# A helical minibinder against a GIN domain protein

The starting design was a 64-residue helical minibinder, modelled against strands and loops of a putative auto-transporter adhesin head GIN domain-containing protein from Flavobacteriaceae.

Target sequence: MKNIIVVSILFLTSLAFGQDNITKELGEFHEVKAYDGLSVKIVKGDKTKAVISGKSPSDVVFVNKGGKLKVRMNINEVFNGYTTFVVLYTNDIIDVLDANENAMISVKETIEQVDLELRAQEGAKIEADLKVDRLDSKAITAGVITITGTSKNQEVSVNTGGRFEGGDLVSEQTEVDVKAGGVADVNATEFVDAKVKVGGTINVYGSPRVLQKQTFVGGTINEL

Starting design: MIELLKELYKLYLQKKYEEMLEKIEEYARNNPLTELEEEIIKVVYTIAMLMKNKQDYKKYYGDR

A model of the two together, with the target as the first chain:
């Protein structure tokens, strides 16, 4: 049963990807905003461009205002975003990844830079491997952020069923808050300030030298 | 608790979700809660937060 389901899923996805790809040259950007269930993969490349595949490649809209690249579907085709895929090629430093409305953003190469901001909301997802100095992560309204690697300092905010899956992101210092449910997994060697307000869970890895814990109206902070 | 829920309902109808969050936190800070009251507060707080996030999202991302 399980093996038949997996084979059937792979076969269906192959059929969905049988259409012609579209390549679109893009202007420079430093922020990526993804919407409408689109899967967006960021890959290092000499020319700044997008390659669009899947069910509705011609219905993907790119809007670049001030270096903030919005990737969305035409309004009449938003449901086809779930089976439409975008690869963004760039050598620019991308300092903000903002996934919305069930979109997914992933990055092929390790992100190595000073600052990075991650936002996942409305069911969206972000996946990346990092080597950064300062990380700011927000996972709200069922948003999910899954990251590995290192960060010297990080701030993590989770609310309303969001998830921050950062147990394999080793930090020196972490500030983390969870409100109204959700789960944050954090790893730090030196310092964690962990706060849960009105339900939720924080899991602290790395046995930090200093751990400050605060709960208000329920919630759980575990040392693992 | 009944008076809190009445006030929260009025704020909900007025779409004042941030004020709902603040009211709940003030109440919980100043009153001991039973186990049932804690569960009620978790539910109402989560609803207010969800509606606030939805309101904020439409404000910044709503023209499609």
């Amino acid at each position: 049963m399980k093996n038949i389901i997996v084979v059937s899923i792979l076969f269906l996805t192959s059929l969905a990807f049988g259409q012609d790809n579209i390549t679109k040259e893009l202007g420079e950007f430093h922020e990526v905003k993804a919407y409408d269930g689109l899967s967006v993969k960021i890959v290092k490349g000499d020319k700044t461009k997008a390659v669009i595949s899947g069910k509705s490649p011609s219905d993907v809209v790119f809007v670049n205002k001030g270096g903030k690249l919005k990737v969305r579907m035409n309004i009449n085709e938003v449901f086809n975003g779930y089976t439409t895929f975008v690869v963004l090629y760039t050598n620019d430093i991308i300092d903000v990844l903002d996934a919305n409305e069930n979109a997914m953003i992933s990055v092929k190469e390790t992100i190595e830079q000073v600052d990075l901001e991650l936002r996942a909301q409305e069911g969206a997802k972000i996946e990346a491997d990092l080597k950064v100095d300062r990380l700011d992560s927000k996972a709200i309204t069922a948003g999910v952020i899954t990251i590995t690697g290192t960060s010297k300092n990080q701030e993590v905010s989770v609310n309303t069923g969001g998830r921050f899956e950062g147990g394999d992101l080793v930090s020196e210092q972490t500030e983390v808050d969870v409100k109204a449910g959700g789960v944050a997994d954090v790893n730090a060697t030196e310092f964690v300030d962990a706060k849960v307000k009105v339900g939720g869970t924080i899991n602290v890895y790395g046995s930090p030298r200093v751990l400050q814990k605060q709960t208000f109206v329920g919630g759980t902070i575990n040392e693992l | 608790m009944i008076e809190l829920l009445k006030e929260l309902y009025k704020l909900y109808l007025q779409k004042k979700y941030e004020e709902m969050l603040e009211k709940i936190e003030e109440y919980a800070r100043n009153n001991p809660l039973t186990e049932l009251e804690e569960e009620i507060i978790k539910v109402v707080y989560t609803i207010a937060m969800l509606m606030k996030n939805k309101q904020d999202y439409k404000k910044y991302y709503g023209d499609r």

Nothing was measured in a laboratory: every structure and every outcome was a computed prediction.

On the binder's second helix, E25, A28 and R29 rested against target F216, and E25 formed a salt bridge with target K197. Binder L33, in the following loop, met target V217. The third helix supplied most of the other contacts, running past target V198, A180 and T160 to E101, with binder N53 hydrogen-bonded to target T141, N159 and T160. At the binder's end, R64 paired with target D36 and E101.

Each variant was made from the best design so far and compared with it. All substitutions were in the binder.

## 1. I41W + M49W + Y57R

In the third helix, I41 had grazed target V198 and V217, M49 had lain against target N159, K179 and A180, and Y57 had covered target N100, E101 and Q121, hydrogen-bonding to E101. The variant scored far below the starting design. It could not be placed confidently on the target. Two bulky tryptophans may have crowded the interface, but their effect could not be separated from the loss of the tyrosine.

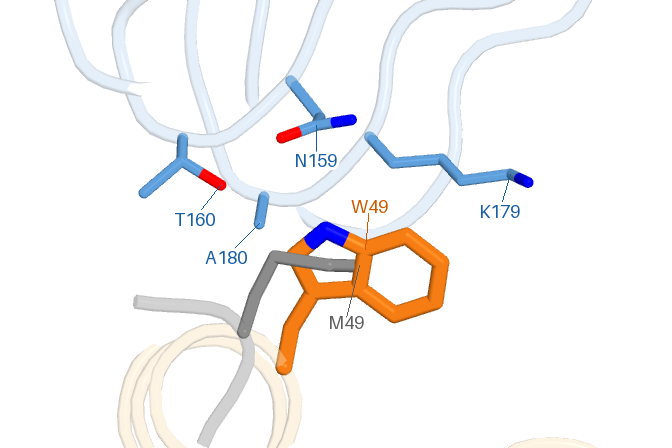
M49W beside target N159, T160, K179 and A180, with the old side chain gray, the new one orange and target residues blue. Dashes in these pictures mark polar contacts in a single prediction; the description keeps to bonds found in a majority of the models.

## 2. Y61N

Near the end of the third helix, Y61 had made a hydrogen bond to target D98. With asparagine there, computed binding went up, and Y61N was carried forward. N61 lay against target Y35 and hydrogen-bonded to it, suggesting that a short polar side chain fitted this spot better than a large ring.

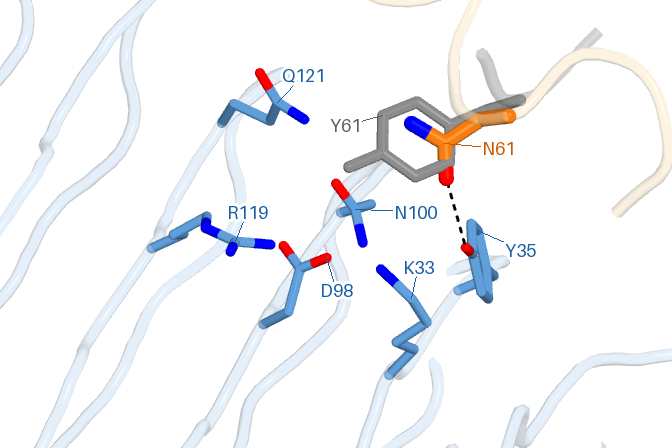
Y61N among target residues including Y35, D98 and N100.

## 3. E25V + E38Q + N61I

E25 had contacted target K197 and F216, E38 in the third helix had touched target V217, and N61 had bonded to target Y35. This variant was expected to be a weaker binder than the Y61N design. V25 and Q38 kept their packing, but the salt bridge disappeared and I61 only brushed target E101. Losing two polar interactions probably outweighed new contacts from binder T46 to target A180 and from binder Y60 to target K33.

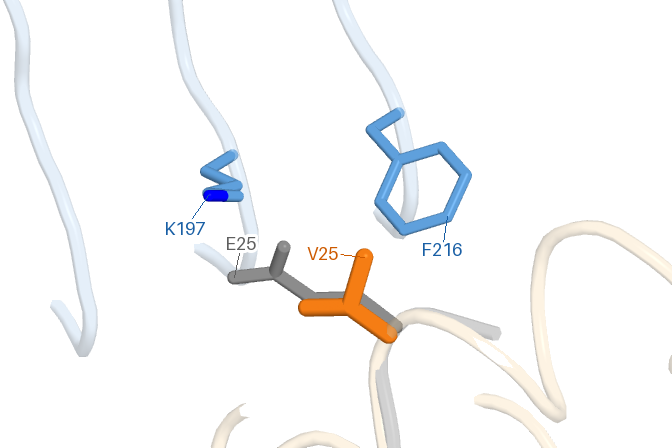
E25V beside target K197 and F216.

## 4. R29L + E38Y + T46W

R29 had leaned on target F216 and E38 on target V217, while T46, midway along the third helix, had scarcely reached target T160 and A180. Computed binding went down. L29 still met target F216, Y38 covered target V217 and G218, and W46 pressed against target T160 and A180. The added contact brought no net benefit and did not explain the decline.

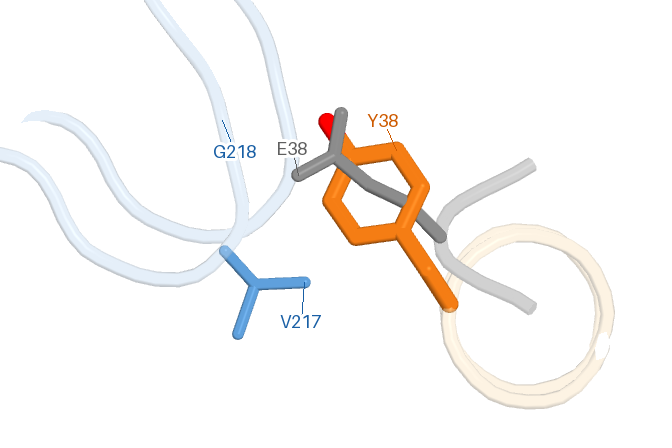
E38Y next to target V217 and G218.

## 5. E25G

The second-helix glutamate had lain along target K197 and F216, pairing with the lysine's charge. Glycine in its place scored far below the best design so far, and no reliable binding position emerged. The earlier valine variant had stayed docked without the salt bridge, so the further loss of packing, or glycine's tendency to loosen helices, probably contributed.

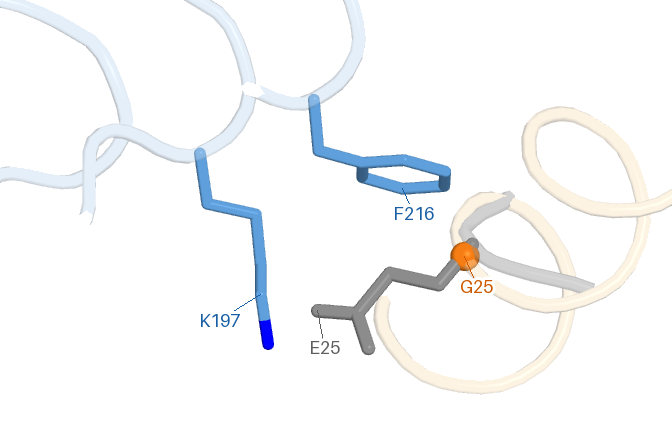
E25G near target K197 and F216, with the variant laid onto the earlier design's pose.

## 6. Y45L

In the middle of the third helix, Y45 had spanned target A180 and V198. The leucine variant was expected to be a much weaker binder. L45 reached only target V198, and a new contact between binder L21 and target K179 did not compensate. Leucine preserved hydrophobicity but apparently lacked the ring's reach and breadth.

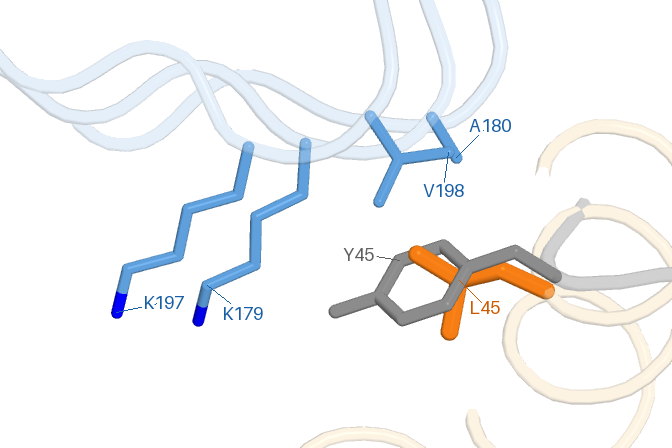
Y45L with target K179, A180, K197 and V198.

## 7. I41L + Y57R + R64V

I41 had rested on target V217, and Y57 on target N100, E101 and Q121. The terminal R64 had touched target Y35 and formed salt bridges with target D36 and E101. Computed binding went down sharply. R57 formed its own salt bridges with target E101 and E122, while V64 met target K70 and L41 only grazed target V198. The new charge pairs seemed a poor exchange for the ring and the terminal arginine.

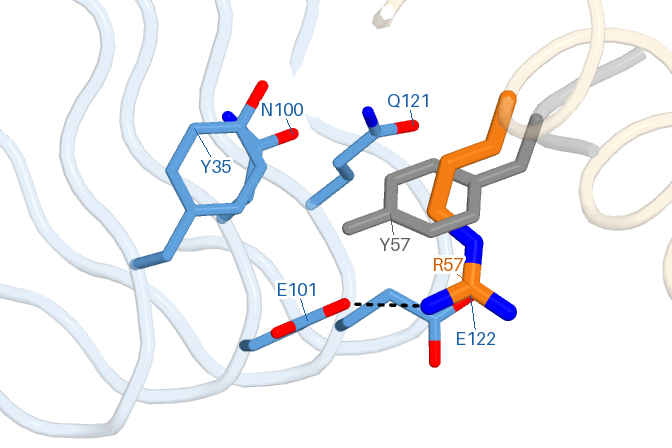
Y57R among target Y35, N100, E101, Q121 and E122.

## 8. Y45M + L50D + Y57F

Along the third helix, Y45 had covered target A180 and V198, L50 had met target T160, and Y57 had hydrogen-bonded to target E101. Together the substitutions scored far below the best design so far, leaving the binder's placement uncertain. Removing a ring, putting a charge at a packing position and deleting a hydroxyl could each have been costly.

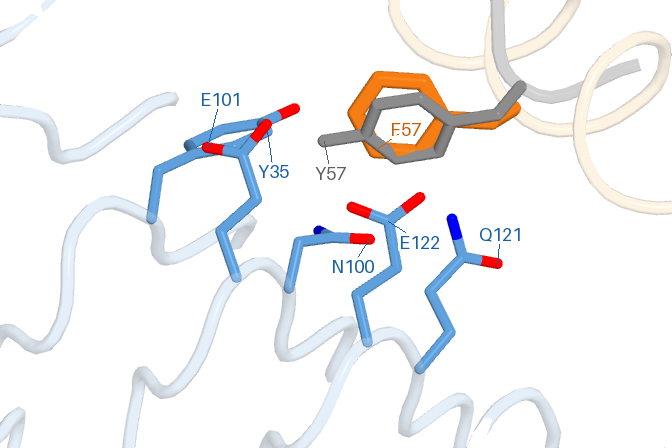
Y57F with target Y35, N100, E101, Q121 and E122.

## 9. K16R + K42Q + V43I

Of these residues, only K42 in the third helix had steadily touched the target, at V198. Its neighbour V43 and the loop residue K16 had no lasting partner. Computed binding stayed about the same, and the substitutions were not kept. Q42 still lay against target V198, while R16 and I43 found no steady contact. Position 42 therefore seemed to need no positive charge.

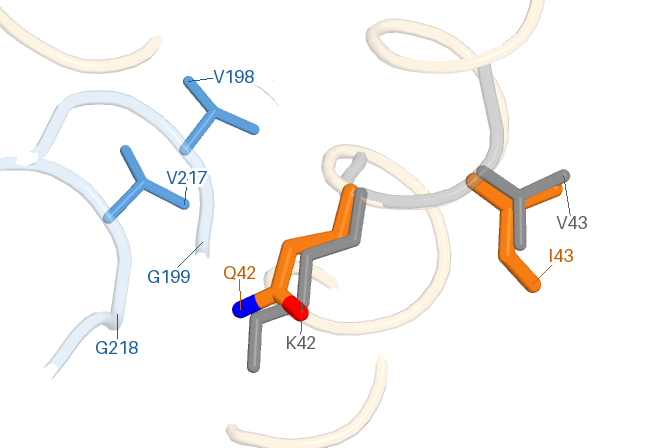
K42Q + V43I near target V198, G199, V217 and G218.

## 10. E35P

E35, at the beginning of the third helix, had made no lasting contact with the target. The proline variant scored about level with the best design so far and was not adopted. P35 also stayed off the interface. Proline is often tolerated in a helix's first turn, which may explain why it did no apparent harm.

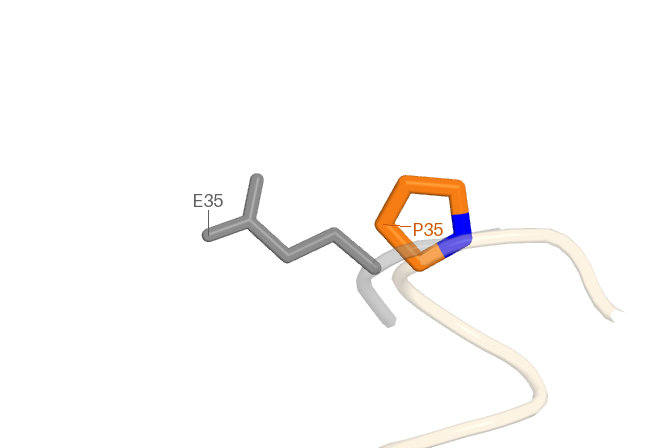
E35P, with no target residue close enough to be drawn.

## 11. E25D + A28F + K42F

E25 had touched target K197 and F216, A28 had sat against target F216, and K42 against target V198. The variant was expected to be a weaker binder. D25 kept the salt bridge but no longer reached target F216. F28 spread over target K197, F216 and V217, and F42 stayed on target V198. Binder R29 and L33 lost their contacts, so the ring at position 28 may have displaced its neighbours, although it was not tested alone.

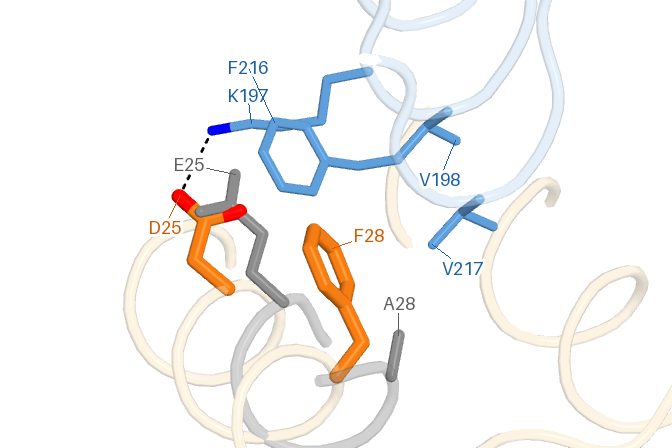
E25D + A28F beside target K197, V198, F216 and V217.

## 12. Y45M

Methionine alone now replaced the tyrosine that had bridged target A180 and V198. Computed binding went down steeply. Like leucine, M45 touched target V198 but missed A180, and binder R29 also came away from target F216. The similar behaviour of two nonaromatic replacements suggested that a broad ring was needed to cover both target residues.

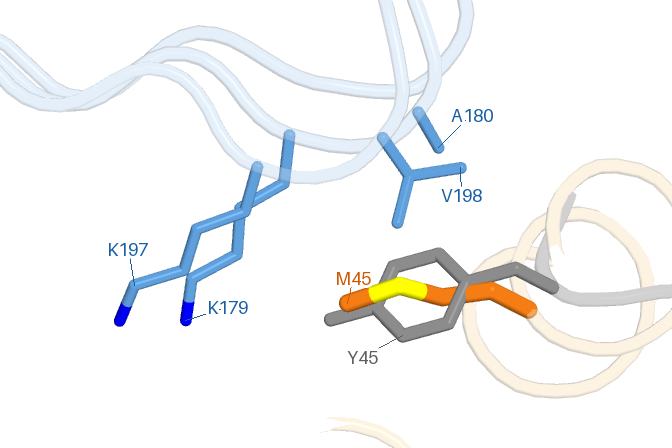
Y45M with target K179, A180, K197 and V198.

## 13. L33E

From the loop between the second and third helices, L33 had made a hydrophobic contact with target V217. The glutamate variant scored below the best design so far. E33 had no steady partner, and binder E25, A28 and R29 all left target F216, although binder I41 gained contact with target V198. A charge probably suited this nonpolar patch poorly, and the leucine may also have held the second helix in place.

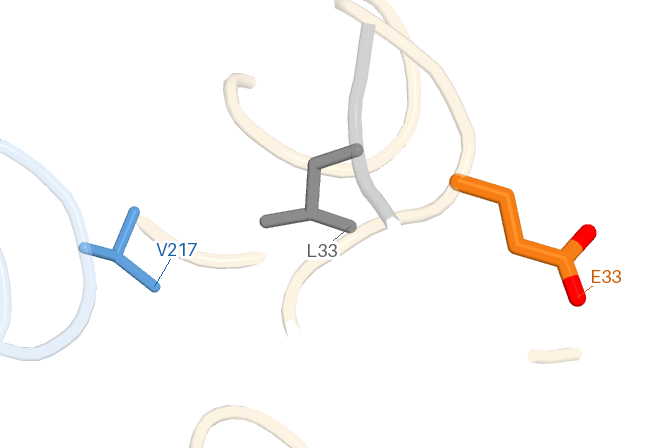
L33E next to target V217.

## 14. E25R

This substitution reversed the charge of the residue that had paired with target K197 and touched target F216. The result was expected to be a far weaker binder, and no dependable complex was predicted. Repulsion from the target lysine was a likely cause, perhaps compounded by arginine's length.

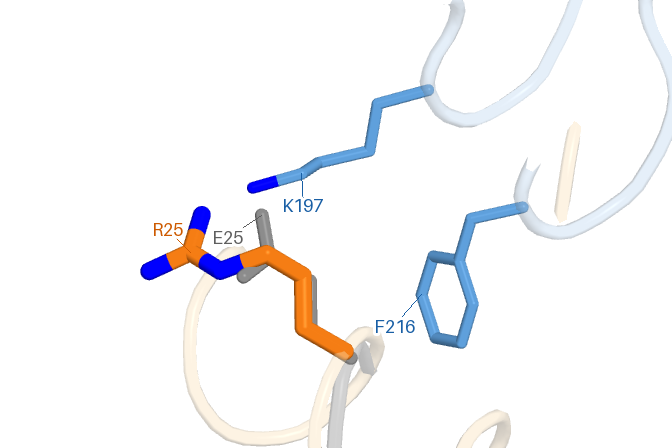
E25R near target K197 and F216, with the variant superimposed on the earlier design's pose.

## 15. T46A + M49F + Y60E

In the third helix, T46 had skimmed target T160 and A180, M49 had lain on target N159, K179 and A180, and Y60 had lacked a steady partner. The variant scored above the Y61N design, and all three substitutions were carried forward. A46 and F49 kept their predecessors' partners. E60 formed a salt bridge with target R119, and binder K54 gained one with target E122. The new charge pairs plausibly helped, as might the more rigid side chain at position 49, but no substitution could be credited individually.

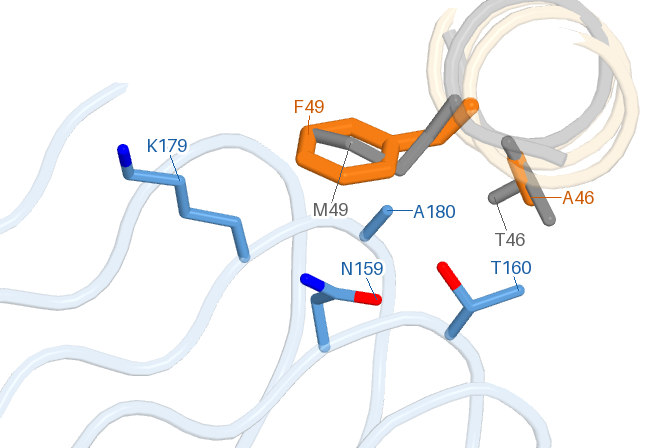
T46A + M49F beside target N159, T160, K179 and A180.

## 16. L50N + Y57T + E60D

L50 had touched target T160, Y57 had covered target N100, E101, Q121 and E122, and E60 had paired with target R119. Against the new best design so far, computed binding went down by a wide margin. N50 still met target T160, but T57 made only a hydrogen bond to target Q121, and D60 had no steady contact. Binder K54 lost its salt bridge, and binder N61 its packing against target Y35. The shorter side chains at positions 57 and 60 probably could not span the same distances.

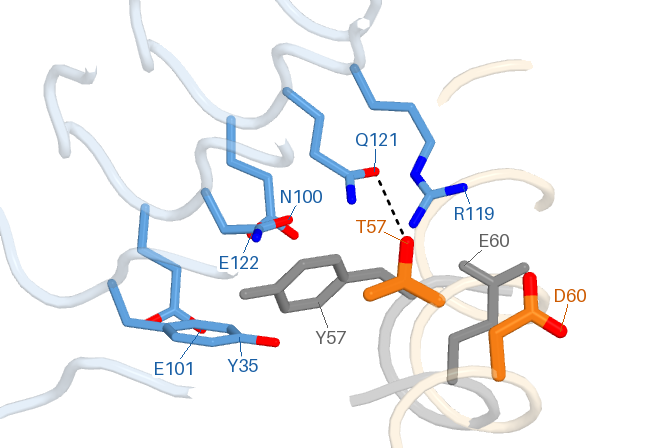
Y57T + E60D among target residues including N100, E101, R119, Q121 and E122.

## 17. R64Q

The terminal arginine had lain against target Y35 and E101, formed salt bridges with target D36 and E101, and made a backbone hydrogen bond to target R72. Glutamine there scored below the best design so far. Q64 held none of these contacts, suggesting that a long, positively charged side chain had tethered the tail to this acidic patch.

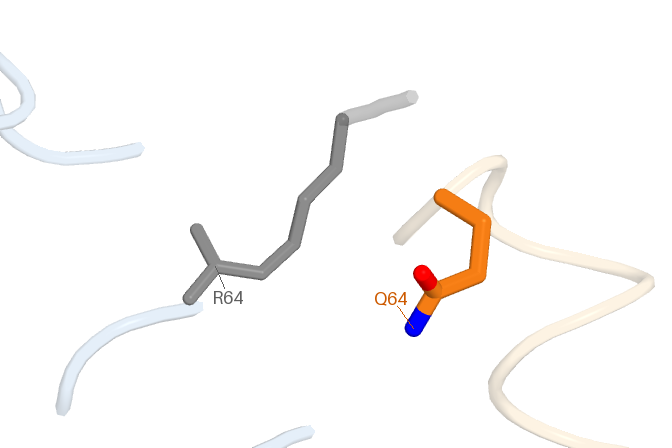
R64Q, with the old binder laid onto the new pose and no target residue close enough to be drawn.

## The final design and what the target favored

The best design overall carried T46A + M49F + Y60E + Y61N. It scored far above the starting design, and its interface was predicted with confidence.

Final design: MIELLKELYKLYLQKKYEEMLEKIEEYARNNPLTELEEEIIKVVYAIAFLMKNKQDYKKENGDR

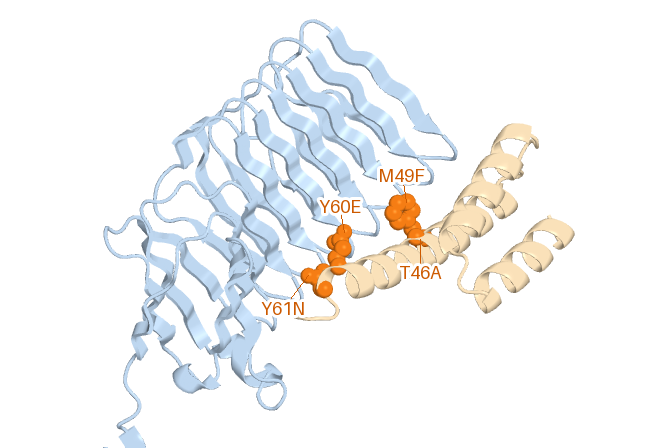
The whole final complex, with the target pale blue, the binder pale orange and the side chains that differ from the start as orange spheres.

The predictions favored a binder with aromatic packing at the centre of its interface and matched charges at both ends. The clearest requirements, each tested by single substitutions, were a tyrosine at position 45 over target A180 and V198, and a glutamate at 25 against target K197 and F216. Single substitutions also supported a hydrophobic leucine at 33 on target V217, a small polar asparagine at 61 by target Y35, and an arginine at 64 for target D36 and E101.

Binder F49, L50, Y57 and E60 belonged to the favored interface too, but were only varied in combination. Every variant that replaced Y57 scored far lower. Binder N53 kept its hydrogen bonds in the final design, though its importance was never tested. Positions 16, 35, 42 and 43 each tolerated a substitution.

The predictions argued against removing the side chain or reversing the charge at position 25, replacing the ring at 45 with a flexible nonpolar chain, putting an acid at 33, or neutralizing 64. Less directly, they also discouraged shortening the side chains at 57 and 60 and adding several bulky rings at once.